# Shaping a minibinder against integration host factor subunit beta

The target is integration host factor subunit beta from a Marinimicrobia bacterium: MTKAEIVEGVSQATGLTKVETETVMNGIMSTIISALENERRVELRGFGTFGVKRRDPRKARNPGTGETVFLPERYVPTFKPSALLRKNVNSALME

The starting design is a 63-residue minibinder: SNKEEKIKQILATAYIIATKLDEELAEAGDNGDDKKVEETIESIFNLFIATLLKIIEVLKSNS

Computed backbone of the complex, before any changes:
């Protein structure tokens, strides 16, 4: 499903114009990104939570040159699906 | 009910896709690929909205 298809569907469901809908969706995206840049979590109740996880330093290999590079301590974004979402997978498989 | 079963299937599919997107998100962040991070966050949010739209469609149907 493309962004355009999602904007169309939300526009029809809410009665907002496509421009208004896209503006809201872009604002939500910017909010999520900004929160993660500040190590803040964003929870979508019933679906999941955007967060940040710390990674230990490690060595990596540059696939283009073959050189060993050092990856420092870093923070990576994460998305953890909710318990409700996970529970529905099990119920669907068992029913 | 038939609607409840359809919704459960929609959520099960969303869970599988979200799990794969979380892996891509972590890898992009690990590689310092900021563009890919932003694209993957967008994909996860789009998954959330698409899932809601599919559930709304089921609730509006008479089947």
């Amino acid at each position: 499903m493309t962004k355009a298809e999602i904007v169309e569907g939300v526009s029809q469901a809410t009665g907002l114009t496509k421009v208004e809908t896209e503006t809201v969706m872009n604002g939500i995206m910017s909010t999520i990104i900004s929160a993660l840049e500040n190590e803040r979590r964003v929870e979508l109740r019933g679906f999941g939570t955007f967060g940040v996880k710390r990674r230990d330093p490690r060595k990596a290999r540059n696939p283009g040159t073959g050189e060993t590079v050092f990856l420092p301590e870093r923070y990576v974004p994460t998305f953890k699906p909710s318990a409700l979402l996970r529970k529905n997978v099990n119920s669907a498989l068992m029913e | 009910s038939n609607k409840e079963e359809k919704i459960k299937q929609i959520l099960a599919t969303a869970y599988i896709i979200a799990t794969k997107l979380d892996e891509e998100l972590a890898e992009a962040g690990d590689n310092g690929d900021d563009k890919k991070v932003e694209e993957t966050i967008e994909s996860i949010f789009n998954l959330f909205i698409a899932t809601l739209l599919k559930i709304i469609e089921v609730l509006k149907s008479n089947s």

The site is largely hydrophobic. The binder's first helix lies along target Pro77, Phe79, Pro81, Leu85 and Val89, while its second covers target Ile6, Met29, Phe47 and Phe50. Target Lys3 and Arg74 offer charged partners.

All structures and changes in binding here are computed, not measured. Each step mutates the best design so far, the incumbent. Residues belong to the binder unless marked as the target's.

## Lys8Arg/Ala26Leu/Phe48Tyr

Would Lys8Arg/Ala26Leu/Phe48Tyr help or hurt the interaction?

It is predicted to hurt badly. Originally, Lys8 pairs with target Glu95, Ala26 grazes the target, and Phe48 rests against target Leu44 and Phe47. All three side chains grow, but the variant cannot be placed reliably, so the cause is unclear.

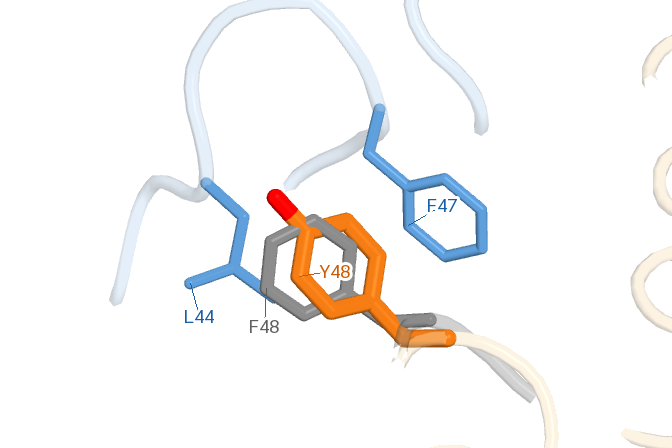
Phe48Tyr overlaid on the earlier pose by target Leu44 and Phe47, with the old side chain gray, the new one orange and target residues blue. Only one of the repeated predictions is pictured each time, with dashes for its possible hydrogen bonds; the description keeps to bonds found in a majority of the models.

## Tyr15Phe/Leu47Ile/Leu53Ile

True or false: would Tyr15Phe/Leu47Ile/Leu53Ile cost some binding?

True; much of the predicted binding is lost. In the incumbent, Tyr15 nestles among target Pro81, Leu85, Arg86 and Val89, Leu47 meets target Phe47, and Leu53 covers target Ile6, Gly9 and Val10. Losing a hydroxyl or shifting a branch could spoil these fits, though no dependable pose shows how.

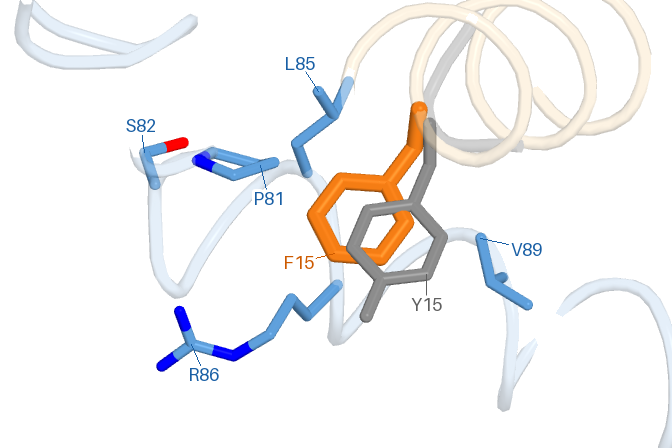
Tyr15Phe overlaid on the earlier pose among target Pro81, Leu85, Arg86 and Val89.

## Glu5Arg/Asn46Leu/Phe48Tyr

How does Glu5Arg/Asn46Leu/Phe48Tyr change binding?

It boosts predicted binding and becomes the incumbent. Arg5 has no lasting contact but removes a negative charge near target Glu95. Leu46 keeps asparagine's contact with target Ile6, a more natural partner for leucine, and adds target Lys3. Tyr48 retains phenylalanine's partners. No mutation can take sole credit, but Tyr48 is evidently acceptable in this company.

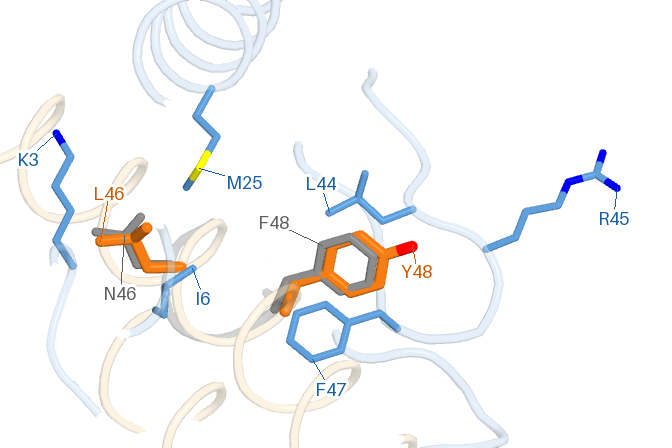
Asn46Leu and Phe48Tyr with target Lys3, Ile6, Leu44 and Phe47.

## Lys8Ser/Ala12Asp/Thr51Val

Does Lys8Ser/Ala12Asp/Thr51Val bind more tightly than the incumbent?

No; modelled binding is far weaker, and the pose is uncertain. Lys8 and Thr51 only skim the target in the incumbent, whereas Ala12 sits against target Val89. Pressing a charged aspartate onto that nonpolar side chain is a plausible cause.

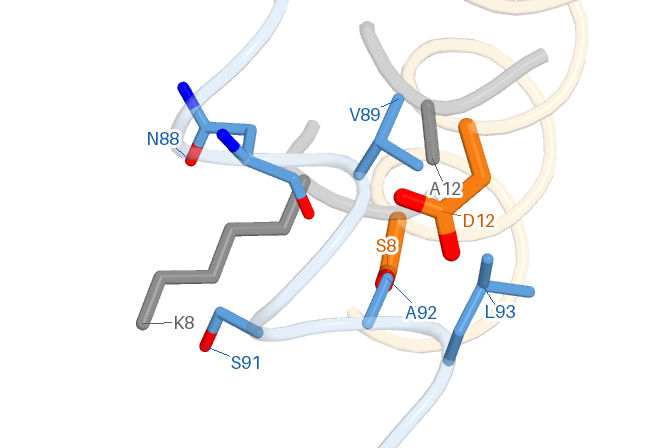
Lys8Ser and Ala12Asp overlaid on the earlier pose near target Asn88, Val89 and Ala92.

## Asp22Ser

Should I prioritize Asp22Ser when choosing which binders to make?

Yes; predicted binding rises, and the mutation is carried forward. Like aspartate, serine touches target Phe79 and hydrogen-bonds to its backbone. The benefit may come from keeping that bond without drawing a charge out of water. It comes despite Ala18 losing contact with target Phe79, and Ile41 with target Ile33.

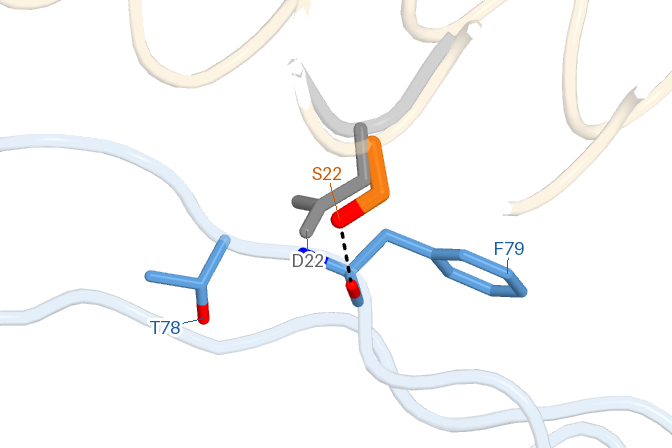
Asp22Ser beside target Thr78 and Phe79.

## Glu38Lys

Would Glu38Lys help or hurt the interaction?

Neither, really, in the prediction, so the incumbent stays. Both side chains lean on target Ile33. Their carbon stems probably supply the contact, making the charge at the tip unimportant.

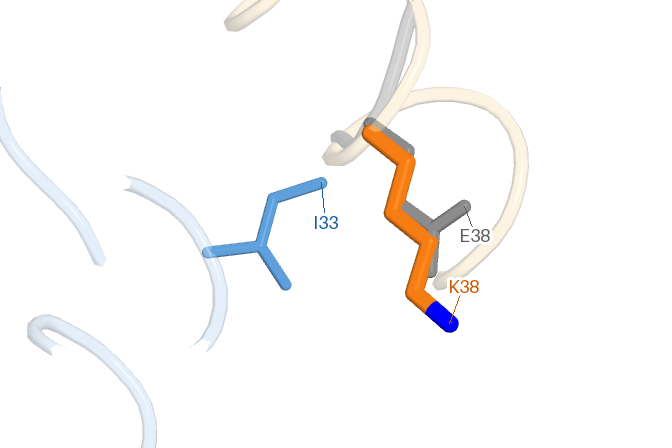
Glu38Lys beside target Ile33.

## Ala26Leu

True or false: would Ala26Leu cost some binding?

False; computed binding is about the same, and Ala26 stays. Alanine grazes target Pro77, while leucine also brushes target Arg55, Val76 and Thr78 without settling against them. The extra bulk apparently finds no pocket to fill.

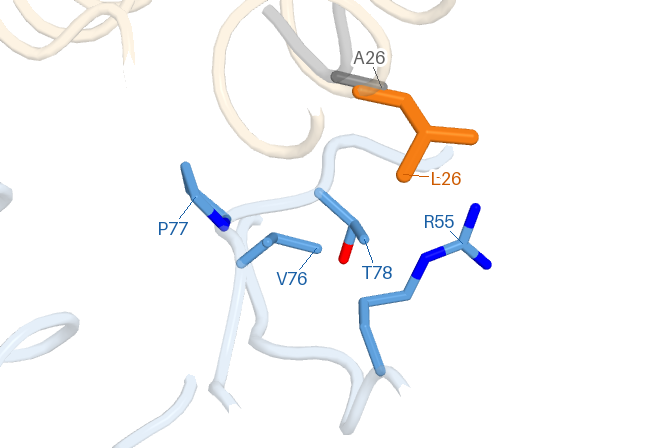
Ala26Leu near target Arg55, Val76, Pro77 and Thr78.

## Tyr15Asp/Ser22Thr/Gly29Thr/Ile49Glu

Briefly, what does Tyr15Asp/Ser22Thr/Gly29Thr/Ile49Glu do to binding?

It severely erodes predicted binding and leaves no trustworthy pose. Acids replace both the well-packed Tyr15 ring and Ile49, which lies on target Ile6, probably putting charge against nonpolar surface. The threonines also add bulk near target Phe79 and Pro77, with unknown effect.

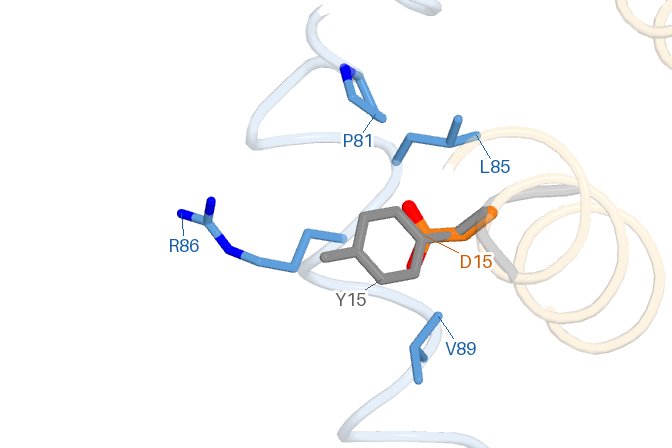
Tyr15Asp overlaid on the earlier pose among target Pro81, Leu85, Arg86 and Val89.

## Leu25Ala/Asp30Glu/Leu46Val/Tyr48Trp

Does Leu25Ala/Asp30Glu/Leu46Val/Tyr48Trp hold the target more tightly than the incumbent?

No; binding is expected to be far weaker. Trimming Leu25 and Leu46 could loosen their hold on target Pro77 and Ile6, respectively, while tryptophan may crowd target Phe47. Glutamate also lengthens the acid paired with target Arg55. Without a reliable pose, these remain guesses.

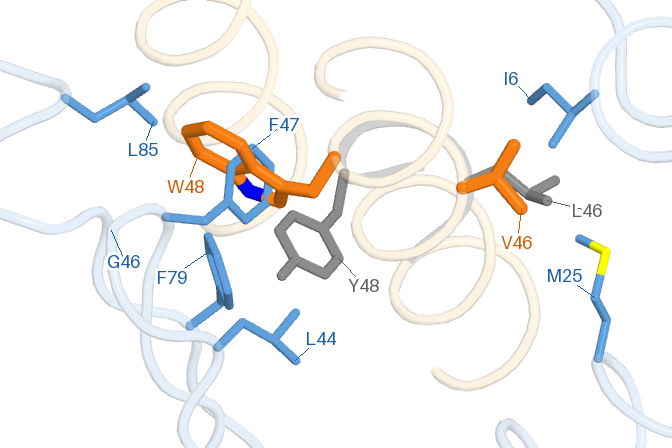
Tyr48Trp and Leu46Val overlaid on the earlier pose near target Ile6, Met25, Leu44 and Phe47.

## Leu25Glu/Asp30Glu/Ile44Glu/Leu47Met

Should I prioritize Leu25Glu/Asp30Glu/Ile44Glu/Leu47Met?

No; predicted binding falls steeply, and the binder's placement is unresolved. Ile44 normally lies against target Phe50 and Phe79, and Leu25 against target Pro77 and Thr78. Glutamate seems poorly suited to either spot, though the milder mutations may contribute too.

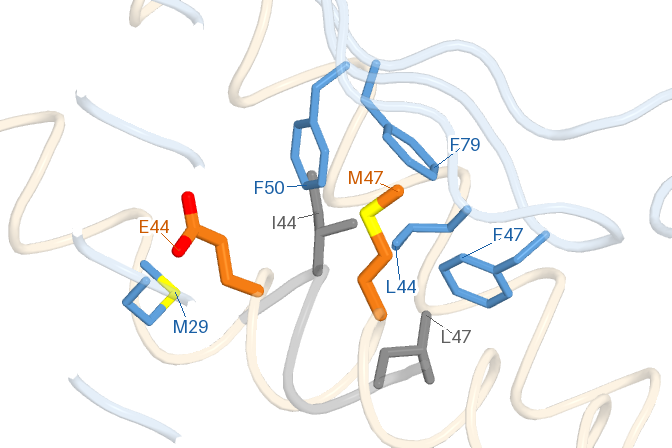
Leu47Met and Ile44Glu overlaid on the earlier pose by target Phe47, Phe50 and Phe79.

## Leu11His/Thr19Ser/Ile49Leu/Ser63Gln

Would Leu11His/Thr19Ser/Ile49Leu/Ser63Gln help or hurt?

It is predicted to help, and all four mutations join the incumbent. His11 keeps target Leu85 and trades target Asn88 for target Leu84. Leu49 keeps target Ile6 and also reaches target Met25. Position 19 still only grazes target Pro81, and position 63 has no stable partner.

Elsewhere, Lys8, Ala14 and Ala18 settle against target Asn88, Leu85 and Pro81, respectively. A closer fit along both helices may explain the gain, though no mutation is isolated.

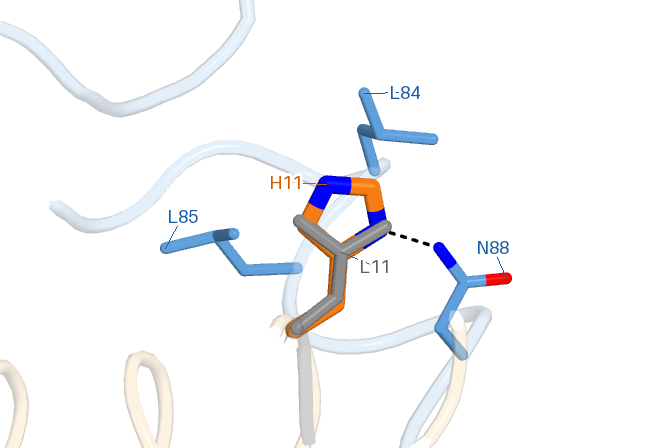
Leu11His with target Leu84, Leu85 and Asn88.

## Ser22Arg/Ile44Ala/Phe45His/Leu46Gln

True or false: would Ser22Arg/Ile44Ala/Phe45His/Leu46Gln cost some binding?

True; the computed loss is large, and no convincing pose emerges. In the incumbent, Phe45 covers target Met25, Ile28 and Met29, with Ile44 and Leu46 also engaged. Making this stretch smaller or more polar probably weakens the hydrophobic core, and arginine may not fit where serine bonds to target Phe79.

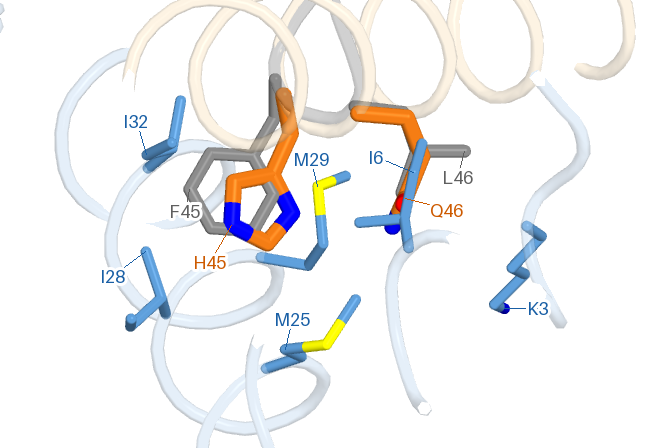
Phe45His and Leu46Gln overlaid on the earlier pose near target Ile6, Met25, Ile28 and Met29.

## Ala14Ser/Ala18Leu/Leu25Ile/Leu53Arg

In short, how does Ala14Ser/Ala18Leu/Leu25Ile/Leu53Arg change binding?

It erodes modelled binding. Ser14 lets go of target Leu85, and Arg53 leaves leucine's patch on target Ile6, Gly9 and Val10 for target Met1. Asp30 also loses its salt bridge to target Arg55. Ile25 keeps the old partners and Leu18 adds target Phe47 and Phe79, but the new packing apparently cannot cover the losses.

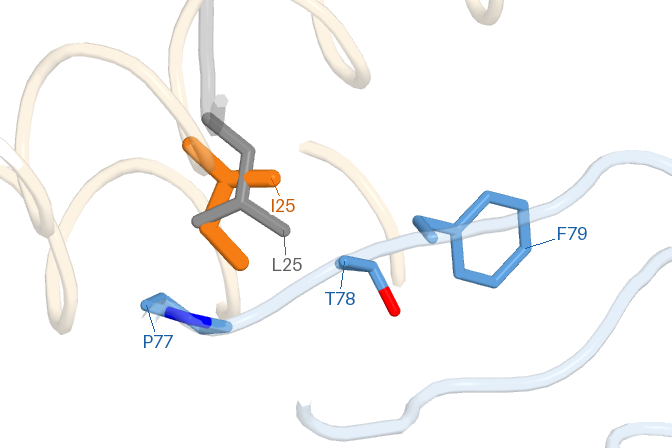
Leu25Ile beside target Pro77, Thr78 and Phe79.

## Glu42Ser

Does the Glu42Ser variant bind more tightly than the incumbent?

No, predicted binding is essentially unchanged, so Glu42 stays. Serine still touches target Met29 but gives up the salt bridge to target Lys3, while nearby packing shifts. That bridge seems dispensable, perhaps because water competes for both charges.

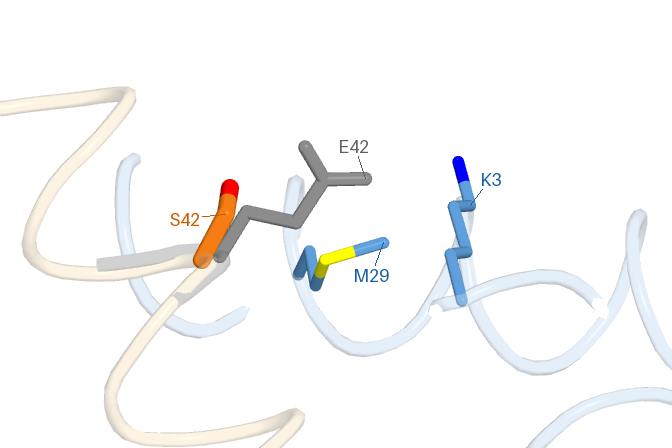
Glu42Ser with target Lys3 and Met29.

## Tyr15Phe/Ser22Met/Glu42Asp/Ile44Arg

Does Tyr15Phe/Ser22Met/Glu42Asp/Ile44Arg deserve priority?

No; expected binding drops sharply. Arginine would bring charge to Ile44's place against target Phe50 and Phe79, and methionine lacks serine's hydroxyl for bonding to the target backbone. Both are suspects, but the pose is too uncertain to assign blame.

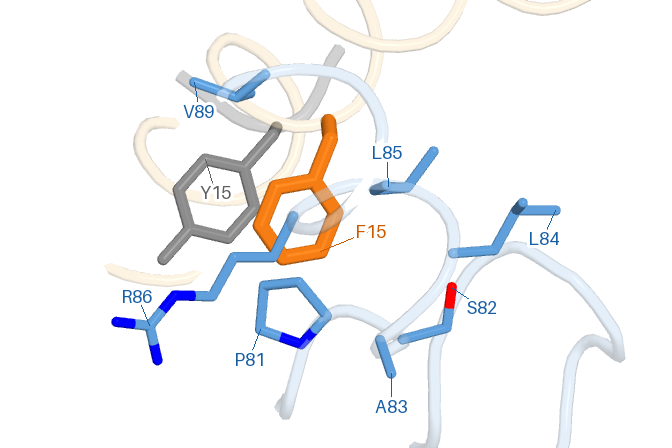
Tyr15Phe overlaid on the earlier pose near target Pro81, Leu85, Arg86 and Val89.

## Lys8Thr/Ala14Asp/Tyr48Met/Thr51Ile

Would Lys8Thr/Ala14Asp/Tyr48Met/Thr51Ile help or hurt?

It hurts greatly, according to the prediction. Thr8 loses target Asn88, Asp14 loses target Leu85, and neighboring His11 slips off target Leu84. Met48 keeps tyrosine's partners without its ring, and Ile51 engages target Phe47 more fully. An acid beside target Leu85 may unsettle the first helix, though the lost ring could matter too.

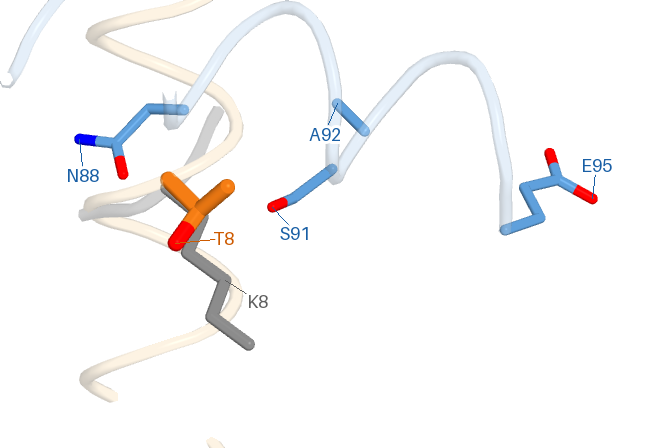
Lys8Thr near target Asn88, Ser91, Ala92 and Glu95.

## Tyr15Phe/Ser19Thr/Tyr48Phe/Leu53Glu

True or false: would Tyr15Phe/Ser19Thr/Tyr48Phe/Leu53Glu cost some binding?

True; a great deal of predicted binding is lost. Both phenylalanines keep the tyrosines' partners, and position 19 stays marginal. Glu53, however, abandons target Ile6, Gly9 and Val10, while Phe45 and Leu49 lose target Met25. Charge at position 53 may loosen the second helix, although the missing hydroxyls cannot be ruled out.

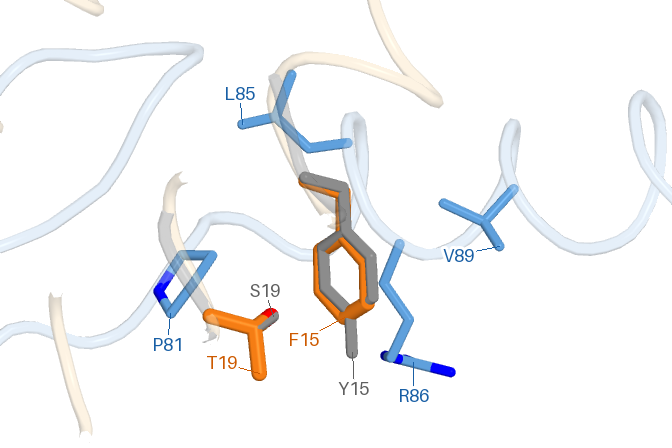
Tyr15Phe and Ser19Thr with target Pro81, Leu85, Arg86 and Val89.

## Which design comes out on top?

The best design combines Glu5Arg/Asn46Leu/Phe48Tyr, Asp22Ser and Leu11His/Thr19Ser/Ile49Leu/Ser63Gln. It is predicted to bind far better than the start, with a confidently modelled interface.

Its sequence is: SNKERKIKQIHATAYIIASKLSEELAEAGDNGDDKKVEETIESIFLLYLATLLKIIEVLKSNQ

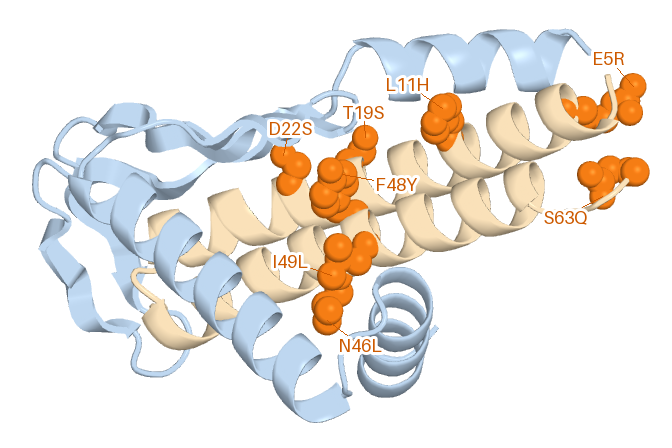
The final complex, with the target pale blue, the binder pale orange and side chains that differ from the start as orange spheres.

## What does this target want from a binder?

The predictions favor nonpolar packing along both helices. On the first, that means Tyr15 against target Pro81, Leu85 and Val89, small alanines at 12 and 14, and Leu25 on target Pro77. On the second, it means Ile41, Ile44 and Phe45 in the core, Leu47 and an aromatic residue at 48 on target Phe47, and leucines at 46, 49 and 53 around target Ile6. These preferences rest on modelled contacts and grouped mutations, so each is tentative.

The clearest single preference is at position 22, where small, neutral serine outdoes aspartate as a partner for the backbone of target Phe79. Extra bulk at 26, charge reversal at 38 and the salt bridge from 42 make little computed difference.

The predictions favor keeping charge away from positions 12, 14, 15, 25, 44, 49 and 53, and leaving the large core side chains untrimmed. Even Tyr15Phe deserves caution: it is never tried alone, but every variant carrying it is predicted to bind far worse.